# Nanobody against an acyl carrier protein: what each edit does at the interface

Target, acyl carrier protein from Phascolarctobacterium sp. (possibly one domain of it): MELKEKLALIEEIFDVEEGSLTPETLLADVDEWDSIAALSLIVMLDENFEKTVSGAQIKALESVNDILVYMN

Starting nanobody: QVQLQESGGGLVQAGGSLRLSCAASGQTLSSYIVGWFRQAPGKEREFVALITRYSGAGYYADSVQGRFTISRDNAETTVYLQMNSLKPEDTAVYYCAAARGYGVVNADKYDYWGQGTQVTVSS

Here is the predicted structure of the unmutated complex.
Amino acid sequence: MELKEKLALIEEIFDVEEGSLTPETLLADVDEWDSIAALSLIVMLDENFEKTVSGAQIKALESVNDILVYMN
Amino acid sequence: QVQLQESGGGLVQAGGSLRLSCAASGQTLSSYIVGWFRQAPGKEREFVALITRYSGAGYYADSVQGRFTISRDNAETTVYLQMNSLKPEDTAVYYCAAARGYGVVNADKYDYWGQGTQVTVSS
């Protein structure tokens, strides 16, 4: 899966405009990053990348790139 | 087009159990994430639980974790919500919904909805 496609999945979860996120985007700067978005992210990682992500791993996320690391 | 019908709601005493069913008409739910939402009077619709389409893993709102269990039948035409240790604050209309995309704790991301079934938990 290409970077643009990975970003599109993240943008869908945050319900933000296509193309608005970069790997360098800080999650603290995304108003839509909340506990609801975190659960949707966990589900997306399970379904598309077969990753099981813990609460501690979610709390450690600081940037979009930290999410992209799980998307392999 | 998927059509969804909830059943199994009713009146139950606190501490009791109910099982809700969500039946799809004429199709399987195998290509959909299926979620349960609920809405109490004067409140916004809130996420309750979902089941993933491929692994069949269940995910839950904190308020119901450990009390509610989501599952589906082998034919993947019906999704169940087993509700145990019910509390008066669980009183709401319960809706099932189906989605193909993500953002799936957000009700706006669900394309198909049932009409709802009332659950009333008396103290």
């Amino acid at each position: 899966m290409e970077l643009k496609e990975k970003l599109a999945l993240i943008e869908e979860i945050f319900d933000v405009e296509e193309g608005s996120l970069t790997p360098e985007t800080l999650l603290a700067d995304v108003d839509e990053w909340d506990s609801i978005a975190a659960l949707s992210l966990i589900v997306m990682l399970d379904e598309n990348f077969e990753k099981t992500v813990s609460g501690a791993q979610i709390k450690a996320l600081e940037s979009v790139n930290d999410i992209l690391v799980y998307m392999n | 087009q998927v059509q969804l019908q909830e059943s199994g709601g009713g009146l139950v005493q606190a501490g009791g159990s109910l099982r809700l069913s969500c039946a799809a008409s004429g199709q399987t739910l195998s290509s959909y994430i299926v979620g349960w939402f609920r809405q109490a009077p004067g409140k916004e619709r809130e996420f309750v639980a979902l089941i993933t389409r491929y692994s069949g893993a269940g995910y839950y709102a904190d308020s119901v974790q450990g009390r509610f269990t989501i599952s589906r039948d082998n034919a993947e035409t019906t999704v169940y919500l087993q509700m145990n240790s019910l509390k008066p604050e669980d009183t709401a209309v319960y809706y099932c919904a189906a989605a193909r995309g993500y953002g799936v704790v957000n009700a706006d991301k669900y394309d198909y909805w049932g009409q709802g079934t009332q659950v009333t938990v008396s103290s």

Residue numbers simply count along each chain as shown, so they are not a standard antibody numbering scheme. Acyl carrier proteins carry growing acyl chains during fatty acid synthesis. All structures and all binding outcomes here come from computation; none has been measured at the bench.

## The site and the starting contacts

The target offers a greasy strip with an acidic rim. L9, I13, I36, L39, I42, V43 and M44 supply the grease, while E12, D15, D46, E47 and E50 supply negative charge. S40 and N48 add polar groups.

In the starting nanobody, the framework residue F47 packs on L39, and L50 in CDR2 packs on V43. Y59, also in CDR2, lies over L39, I42 and V43 and hydrogen-bonds to D46. I33 (CDR1), T52 and Y54 (both CDR2) rest against E47, and R53 forms a salt bridge with it. In CDR3, Y102 reaches L9, M44, E47 and N48, V104 and V105 cover V43, I36 and L39 and bond to S40 through their backbones, and K109 pairs with D15. This design is the first reference; a mutant replaces it only if it is predicted to be better.

## CDR1 and the greasy side of CDR2

The first mutant is I33->F/G101R. It is predicted to impair binding, so the reference stays. I33 packs on the target's E47, and G101 makes only slight contact with E12. The model does not place either new side chain reliably, so the contacts cannot explain the loss, even though an arginine near E12 looks reasonable on charge alone.

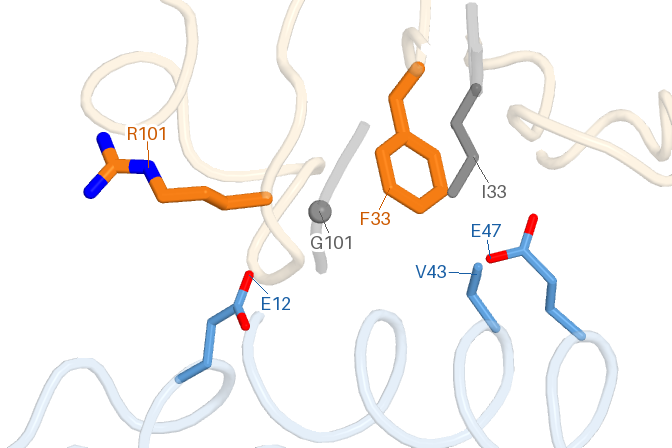
Close-up of I33->F/G101->R, with the old side chains gray, the new ones orange and the target's E12, V43 and E47 blue. Each close-up shows one of several predicted models, with close polar atoms joined by dashes; the text counts only contacts that most of the models share.

Next comes L50->E/Y59->N, and here the modelled interface deteriorates sharply; the reference is unchanged. L50 packs on V43, while Y59 covers L39, I42 and V43 and bonds to D46. The new arrangement is uncertain, but both edits swap greasy surface for polar groups, and E50 also brings negative charge towards an acidic rim. That probably hurts, though the pair doesn't show which edit costs more.

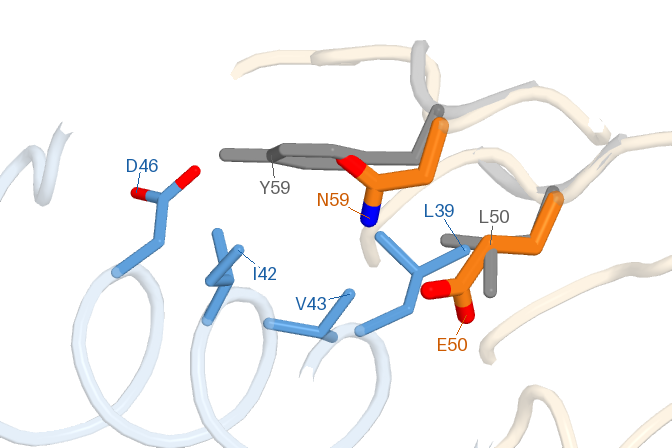
Close-up of L50->E/Y59->N laid onto the earlier design's pose, with the target's L39, I42, V43 and D46.

## Y102, Y59 and their neighbours

The mutant R53->G/Y102->F is predicted to destabilize the complex, and the reference holds. G53 keeps the backbone hydrogen bond to E47 but has no side chain to form R53's salt bridge. F102 packs on L9, E12, I13 and M44, without Y102's hydrogen bonds to E12 and N48. Elsewhere, the backbones of V104 and V105 let go of S40, and K109 switches from D15 to E12. Fewer polar contacts may explain the drop, but the two edits can't be separated.

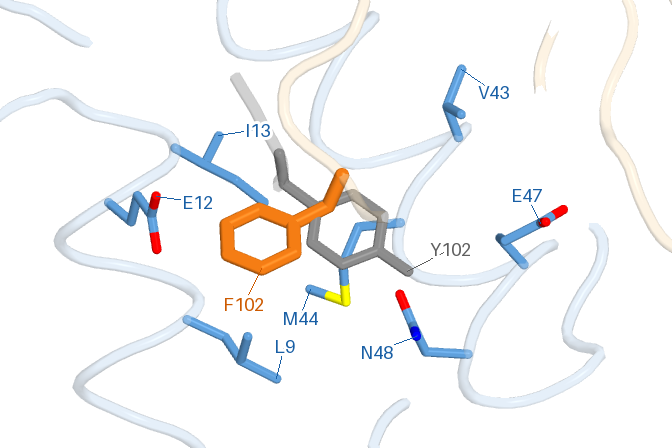
Close-up of Y102->F with the target's L9, E12, I13, V43, M44, E47 and N48.

I33->M/Y59->H is computed to be unfavorable, so it isn't carried forward. M33 still packs on E47 and adds V43. H59 keeps the hydrogen bond to D46 and touches V43, but loses L39 and I42. Histidine is smaller and more polar than tyrosine, which likely suits this greasy patch less well. Y102 also loses its hydrogen bonds to E12 and N48, so the damage may not be confined to position 59.

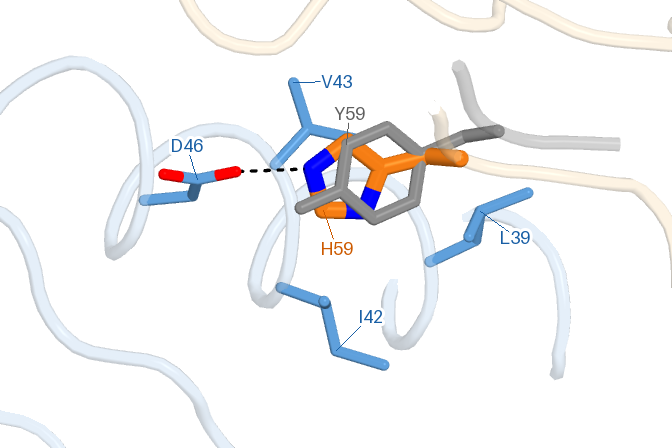
Close-up of Y59->H with the target's L39, I42, V43 and D46.

With S55->L/Y102->H, predicted affinity decreases strongly, and the reference remains. S55 only grazes D46, whereas Y102 is a major CDR3 contact with L9, M44, E47 and N48. Neither replacement settles into a dependable position. A greasy leucine beside the charged D46 is a plausible liability, but the contacts leave the histidine's share open.

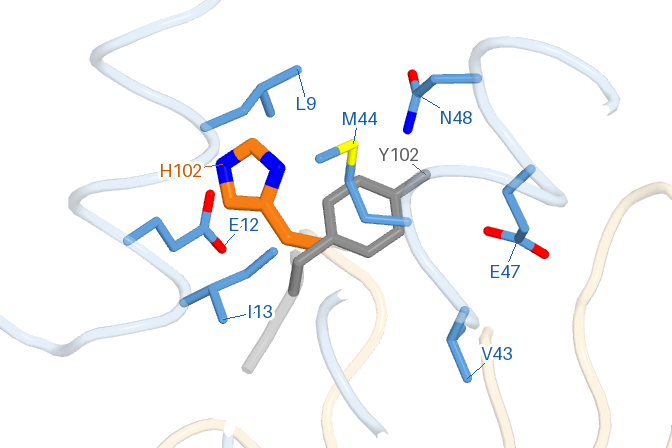
Close-up of Y102->H laid onto the earlier design's pose, with the target's L9, E12, I13, V43, M44, E47 and N48.

The mutant Y59->D/G103->V is predicted to impair binding severely; the reference stands. Y59 supplies broad greasy contact plus a hydrogen bond to D46, and G103 lies lightly against I13 and S40. The mutant's pose is unclear. Still, aspartate offers little to L39, I42 and V43, and its negative charge would sit near D46, so repulsion is a reasonable inference.

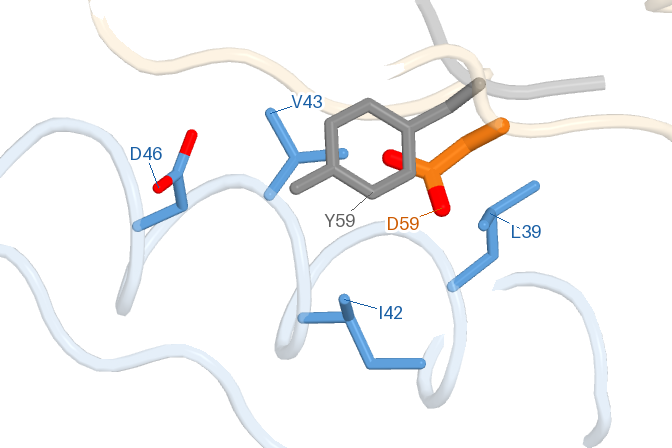
Close-up of Y59->D with the target's L39, I42, V43 and D46.

I33->L/Y102->L leaves the predicted affinity essentially unchanged, which is not enough to replace the reference. L33 has only a light touch on E47. L102 gives up the hydrogen bonds to E12 and N48 and packs on E12, I13 and M44 instead, while V104 gains contact with I13 and S40. T52 and Y54 drop their packing on E47. The new greasy contacts may offset the lost ones, so Y102's hydrogen bonds don't look indispensable.

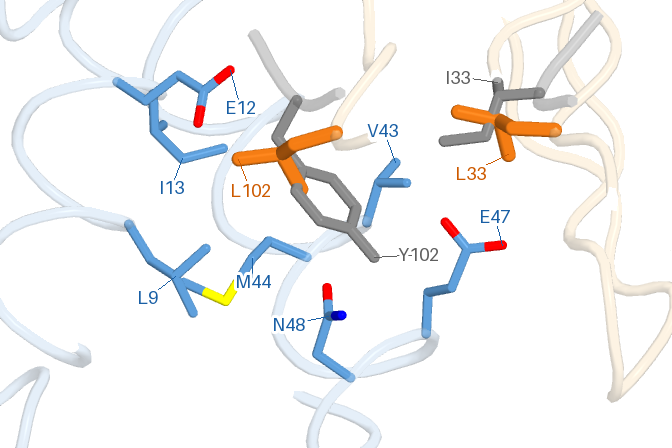
Close-up of I33->L/Y102->L with the target's L9, E12, I13, V43, M44, E47 and N48.

## The CDR3 tip and the residues facing E47

For Y54->K/G103->I the computed binding is about level with the reference, which therefore stays. K54 trades tyrosine's packing on E47 for a salt bridge with E50. I103 packs on E12 and I13, where glycine made only slight contact. Against that, Y102 loses its hydrogen bonds to E12 and N48 and its packing on M44. The gains and losses appear to balance.

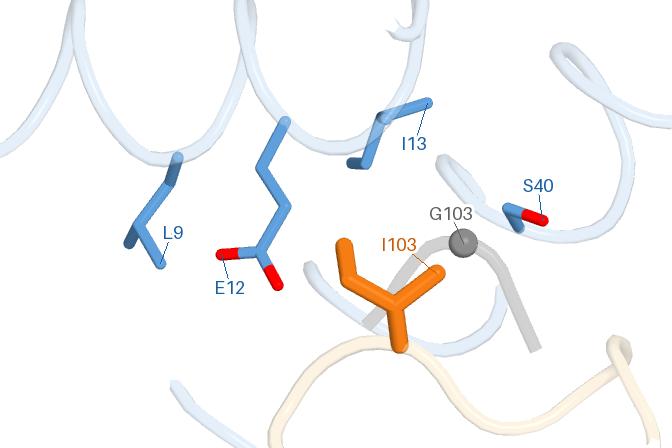
Close-up of G103->I with the target's L9, E12, I13 and S40.

I33->N/G103->I is predicted to destabilize the complex, and the reference is kept. I33 packs on E47, and G103 sits loosely by I13 and S40; neither new side chain has a trustworthy placement. Since I103 came out level in the previous pairing, suspicion falls on N33, which replaces a greasy side chain with a polar one. The partners differ, so that is only a hint.

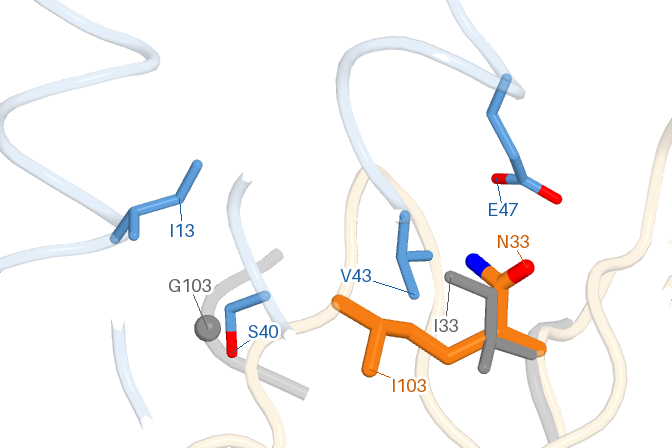
Close-up of I33->N/G103->I laid onto the earlier design's pose, with the target's I13, S40, V43 and E47.

T52->L/Y102->D is computed to be highly unfavorable, leaving the reference in place. T52 packs on E47, and Y102 spans L9, M44, E47 and N48 with hydrogen bonds to E12 and N48. The mutant's contacts can't be read with confidence. The likeliest problem is charge: D102 would put a negative group among E12 and E47.

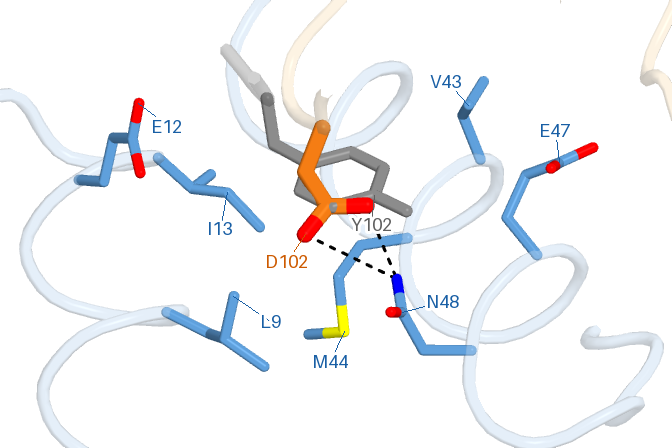
Close-up of Y102->D with the target's L9, E12, I13, V43, M44, E47 and N48.

With A57->T/Y102->T the modelled interface improves, and this mutant becomes the new reference. T57, like A57, only brushes D46. T102 is much smaller than tyrosine, yet it keeps the backbone hydrogen bond to E12, adds one from its side chain to the same residue, and packs on I13 and M44. K109 also gains a hydrogen bond to E12's backbone. A small polar side chain seems to suit this spot between acid and grease, although T57 was never tested apart from it.

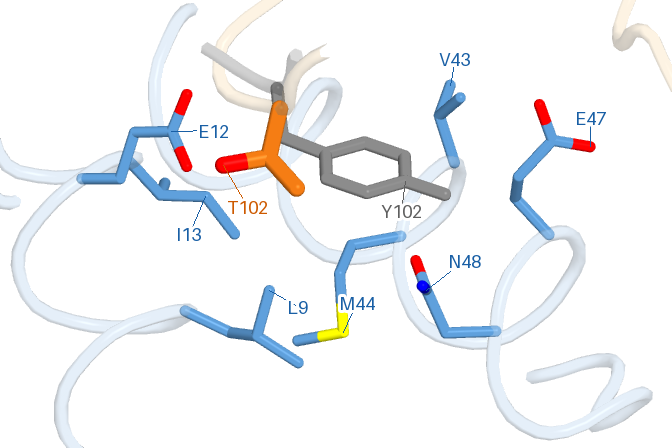
Close-up of Y102->T with the target's L9, E12, I13, V43, M44, E47 and N48.

I33->V/G103->A, built on that reference, is predicted to impair binding and is dropped. V33 still packs on E47, and A103 gains contact with E12 and I13. But T102 loses its backbone hydrogen bond to E12 and its packing on I13, and Y54 comes off E47. Even a small side chain at 103 may disturb its neighbour T102, though valine's part is not isolated.

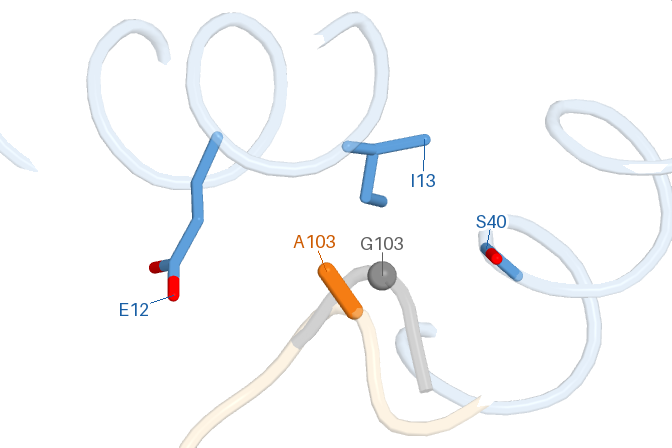
Close-up of G103->A with the target's E12, I13 and S40.

## The polar edge of CDR2

Predicted affinity decreases sharply for T52->N/S55->T, so the reference is unchanged. T52 makes light contact with V43, D46 and E47, and S55 now hydrogen-bonds to D46. These are modest chemical changes, and the model gives no reliable view of the altered loop, so the size of the loss remains unexplained.

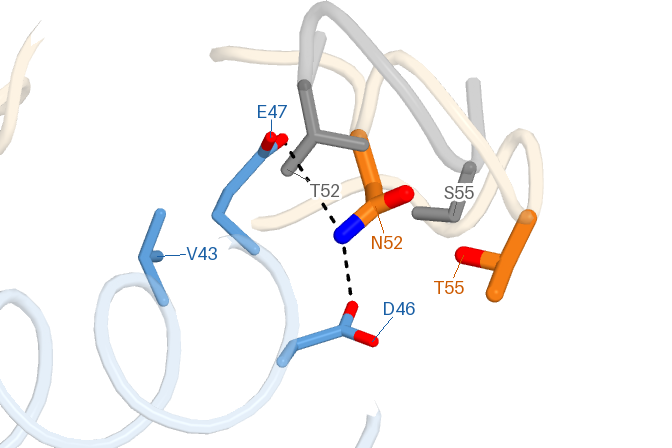
Close-up of T52->N/S55->T with the target's V43, D46 and E47.

Y54->R/S55->R is predicted to stabilize the complex, and it becomes the reference. Y54 packs on E47 and S55 hydrogen-bonds to D46. R54 keeps its backbone hydrogen bond to E47 and forms a salt bridge with E50; R55 forms one with D46 and also bonds to T52 and to E50's backbone. Y59 loses L39 in the process. Positive charge facing an acidic edge is the natural explanation, with credit shared between the two arginines.

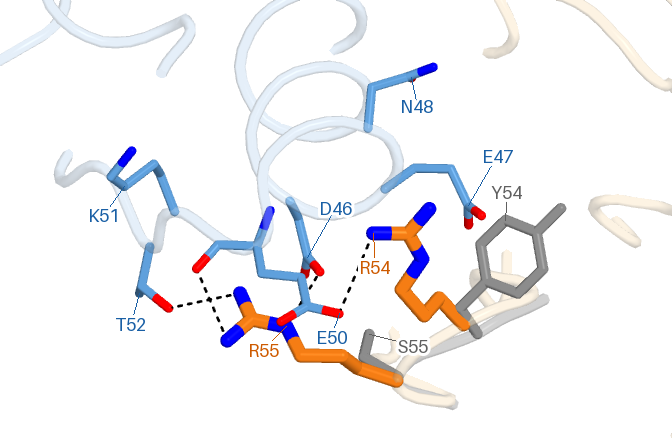
Close-up of Y54->R/S55->R with the target's D46, E47, N48, E50, K51 and T52.

## The far end of CDR3

V105->G/N106->I is computed to be strongly unfavorable; the reference stays. V105 packs on I36, L39 and S40, and G105 retains only the backbone hydrogen bond to S40. I106 does pack on I36, which N106 merely grazes. T102, however, loses its hydrogen bonds to the backbones of L9 and E12's neighbourhood contact with I13. Losing valine's greasy side chain probably matters, and I106 does not make up for it.

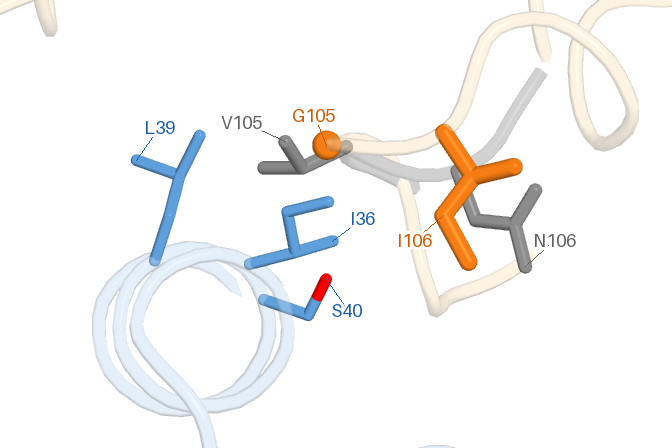
Close-up of V105->G/N106->I with the target's I36, L39 and S40.

For N106->F/K109->Q, the modelled interface deteriorates greatly, and the reference holds. F106 packs on I36. Q109, though, has no lasting contact with the target, where K109 has a salt bridge with D15 and a hydrogen bond to E12's backbone. T102 loses its hydrogen bonds to L9 and E12 as well. Glutamine carries no charge to pair with D15, a likely cost that the extra grease at 106 does not cover.

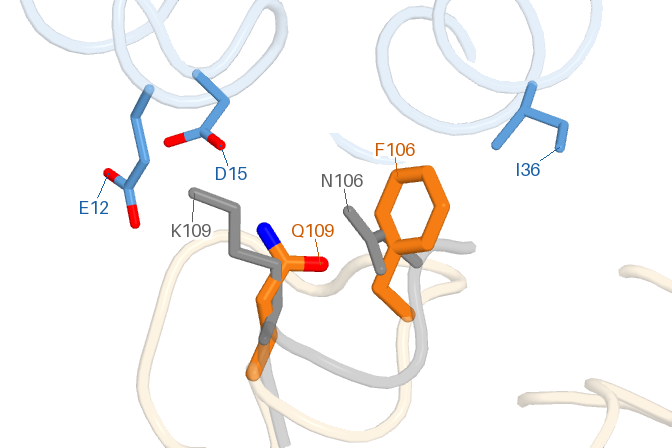
Close-up of N106->F/K109->Q with the target's E12, D15 and I36.

## Position 53 and the residues around it

R53->D/G56->R is predicted to improve binding, and it takes over as the reference. R53 has a salt bridge with E47; D53 instead places a like charge near it, keeping only the backbone hydrogen bond. R56, like G56, has no stable contact with the target. T52 gains packing on E47, and R55 adds a hydrogen bond to K51's backbone. Charge alone would argue against D53, and the contacts don't really account for the gain.

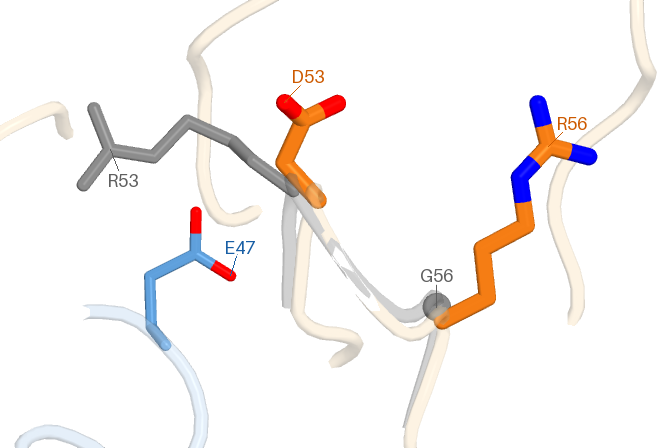
Close-up of R53->D/G56->R with the target's E47.

D53->S/V105->W is predicted to destabilize the complex, so the reference remains. S53 keeps the backbone hydrogen bond to E47 and adds another from its side chain. W105 packs on I36, L39 and V43 but no longer on S40, and F47 loses its contact with L39. Tryptophan's bulk may crowd F47, though the serine could also contribute.

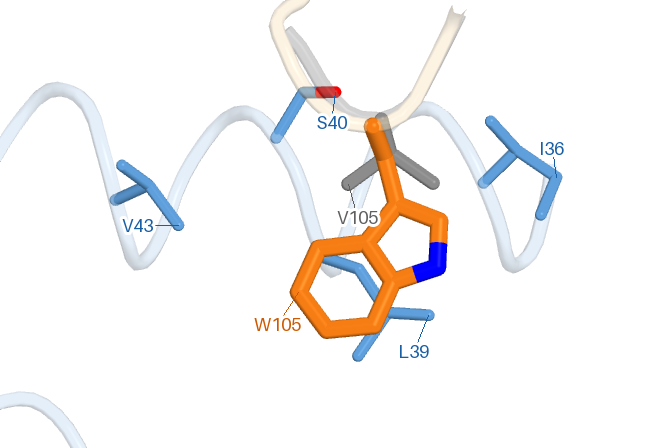
Close-up of V105->W with the target's I36, L39, S40 and V43.

With D53->G/G103->S, predicted affinity decreases strongly, and the reference is retained. G53 holds on to the backbone hydrogen bond with E47, and S103 gains packing on I13. In exchange, T52 leaves E47, and T102 loses its hydrogen bonds to the backbones of L9 and, through its own backbone, to E12. As with A103, a side chain at 103 goes along with weaker contacts at T102, but D53 was removed at the same time.

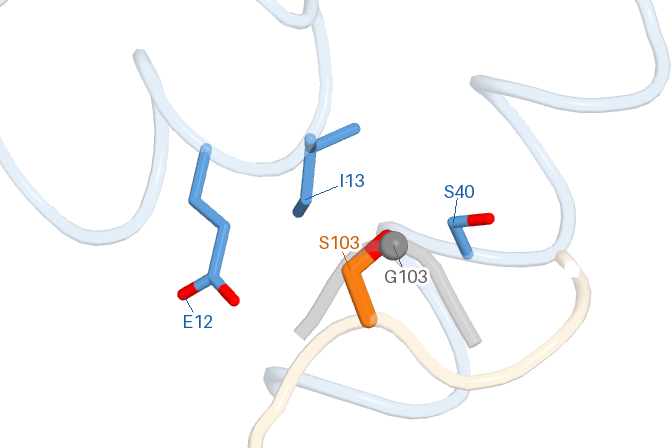
Close-up of G103->S with the target's E12, I13 and S40.

## The best design and what this target wants

The overall best is the reference carrying R53->D, Y54->R, S55->R, G56->R, A57->T and Y102->T, and its predicted binding is far better than the starting design's.

Final nanobody: QVQLQESGGGLVQAGGSLRLSCAASGQTLSSYIVGWFRQAPGKEREFVALITDRRRTGYYADSVQGRFTISRDNAETTVYLQMNSLKPEDTAVYYCAAARGTGVVNADKYDYWGQGTQVTVSS

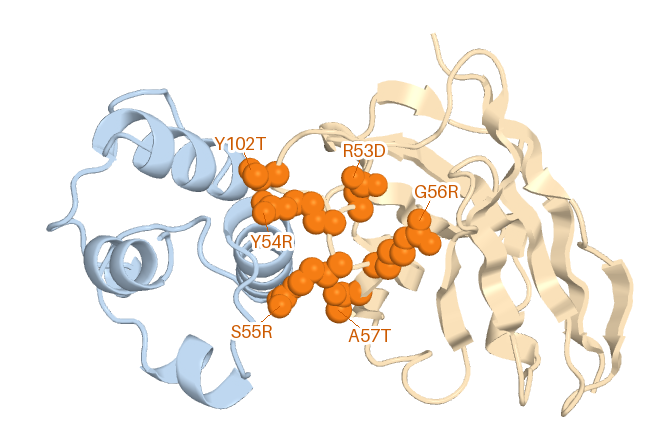
The whole final complex, target pale blue and binder pale orange, with the side chains that differ from the start as orange spheres.

The predictions favor a binder that fills the greasy strip and meets the acidic rim with positive charge. On the greasy side, Y59 is worth keeping: asparagine, histidine and aspartate all come with losses, always alongside a second edit. V105 looks best as a mid-sized greasy residue, since the glycine and tryptophan mutants both fall short. L50 should probably stay greasy too, on the evidence of a single pair. At I33, no replacement brings a gain, and only leucine, paired with Y102->L, breaks even.

On the acidic side, arginines at 54 and 55 are favored together, facing E50 and D46. Lysine at 54 also reaches E50 but comes out level in its pairing. K109 is best left charged opposite D15. Position 102 favors threonine, small and able to hydrogen-bond to E12; leucine is neutral, while phenylalanine, histidine and aspartate accompany losses.

The predictions advise against adding negative charge at 50, 59 or 102, and against filling G103, where valine, isoleucine, alanine and serine never yield a gain. T52 and N106 are also best left alone, as both replacements tried at each come with large losses. D53 is the reminder to stay humble: it belongs to an improved pair despite facing E47, and the mutants that remove it do worse, yet its contacts don't say why. The contributions of R56 and T57 remain unresolved.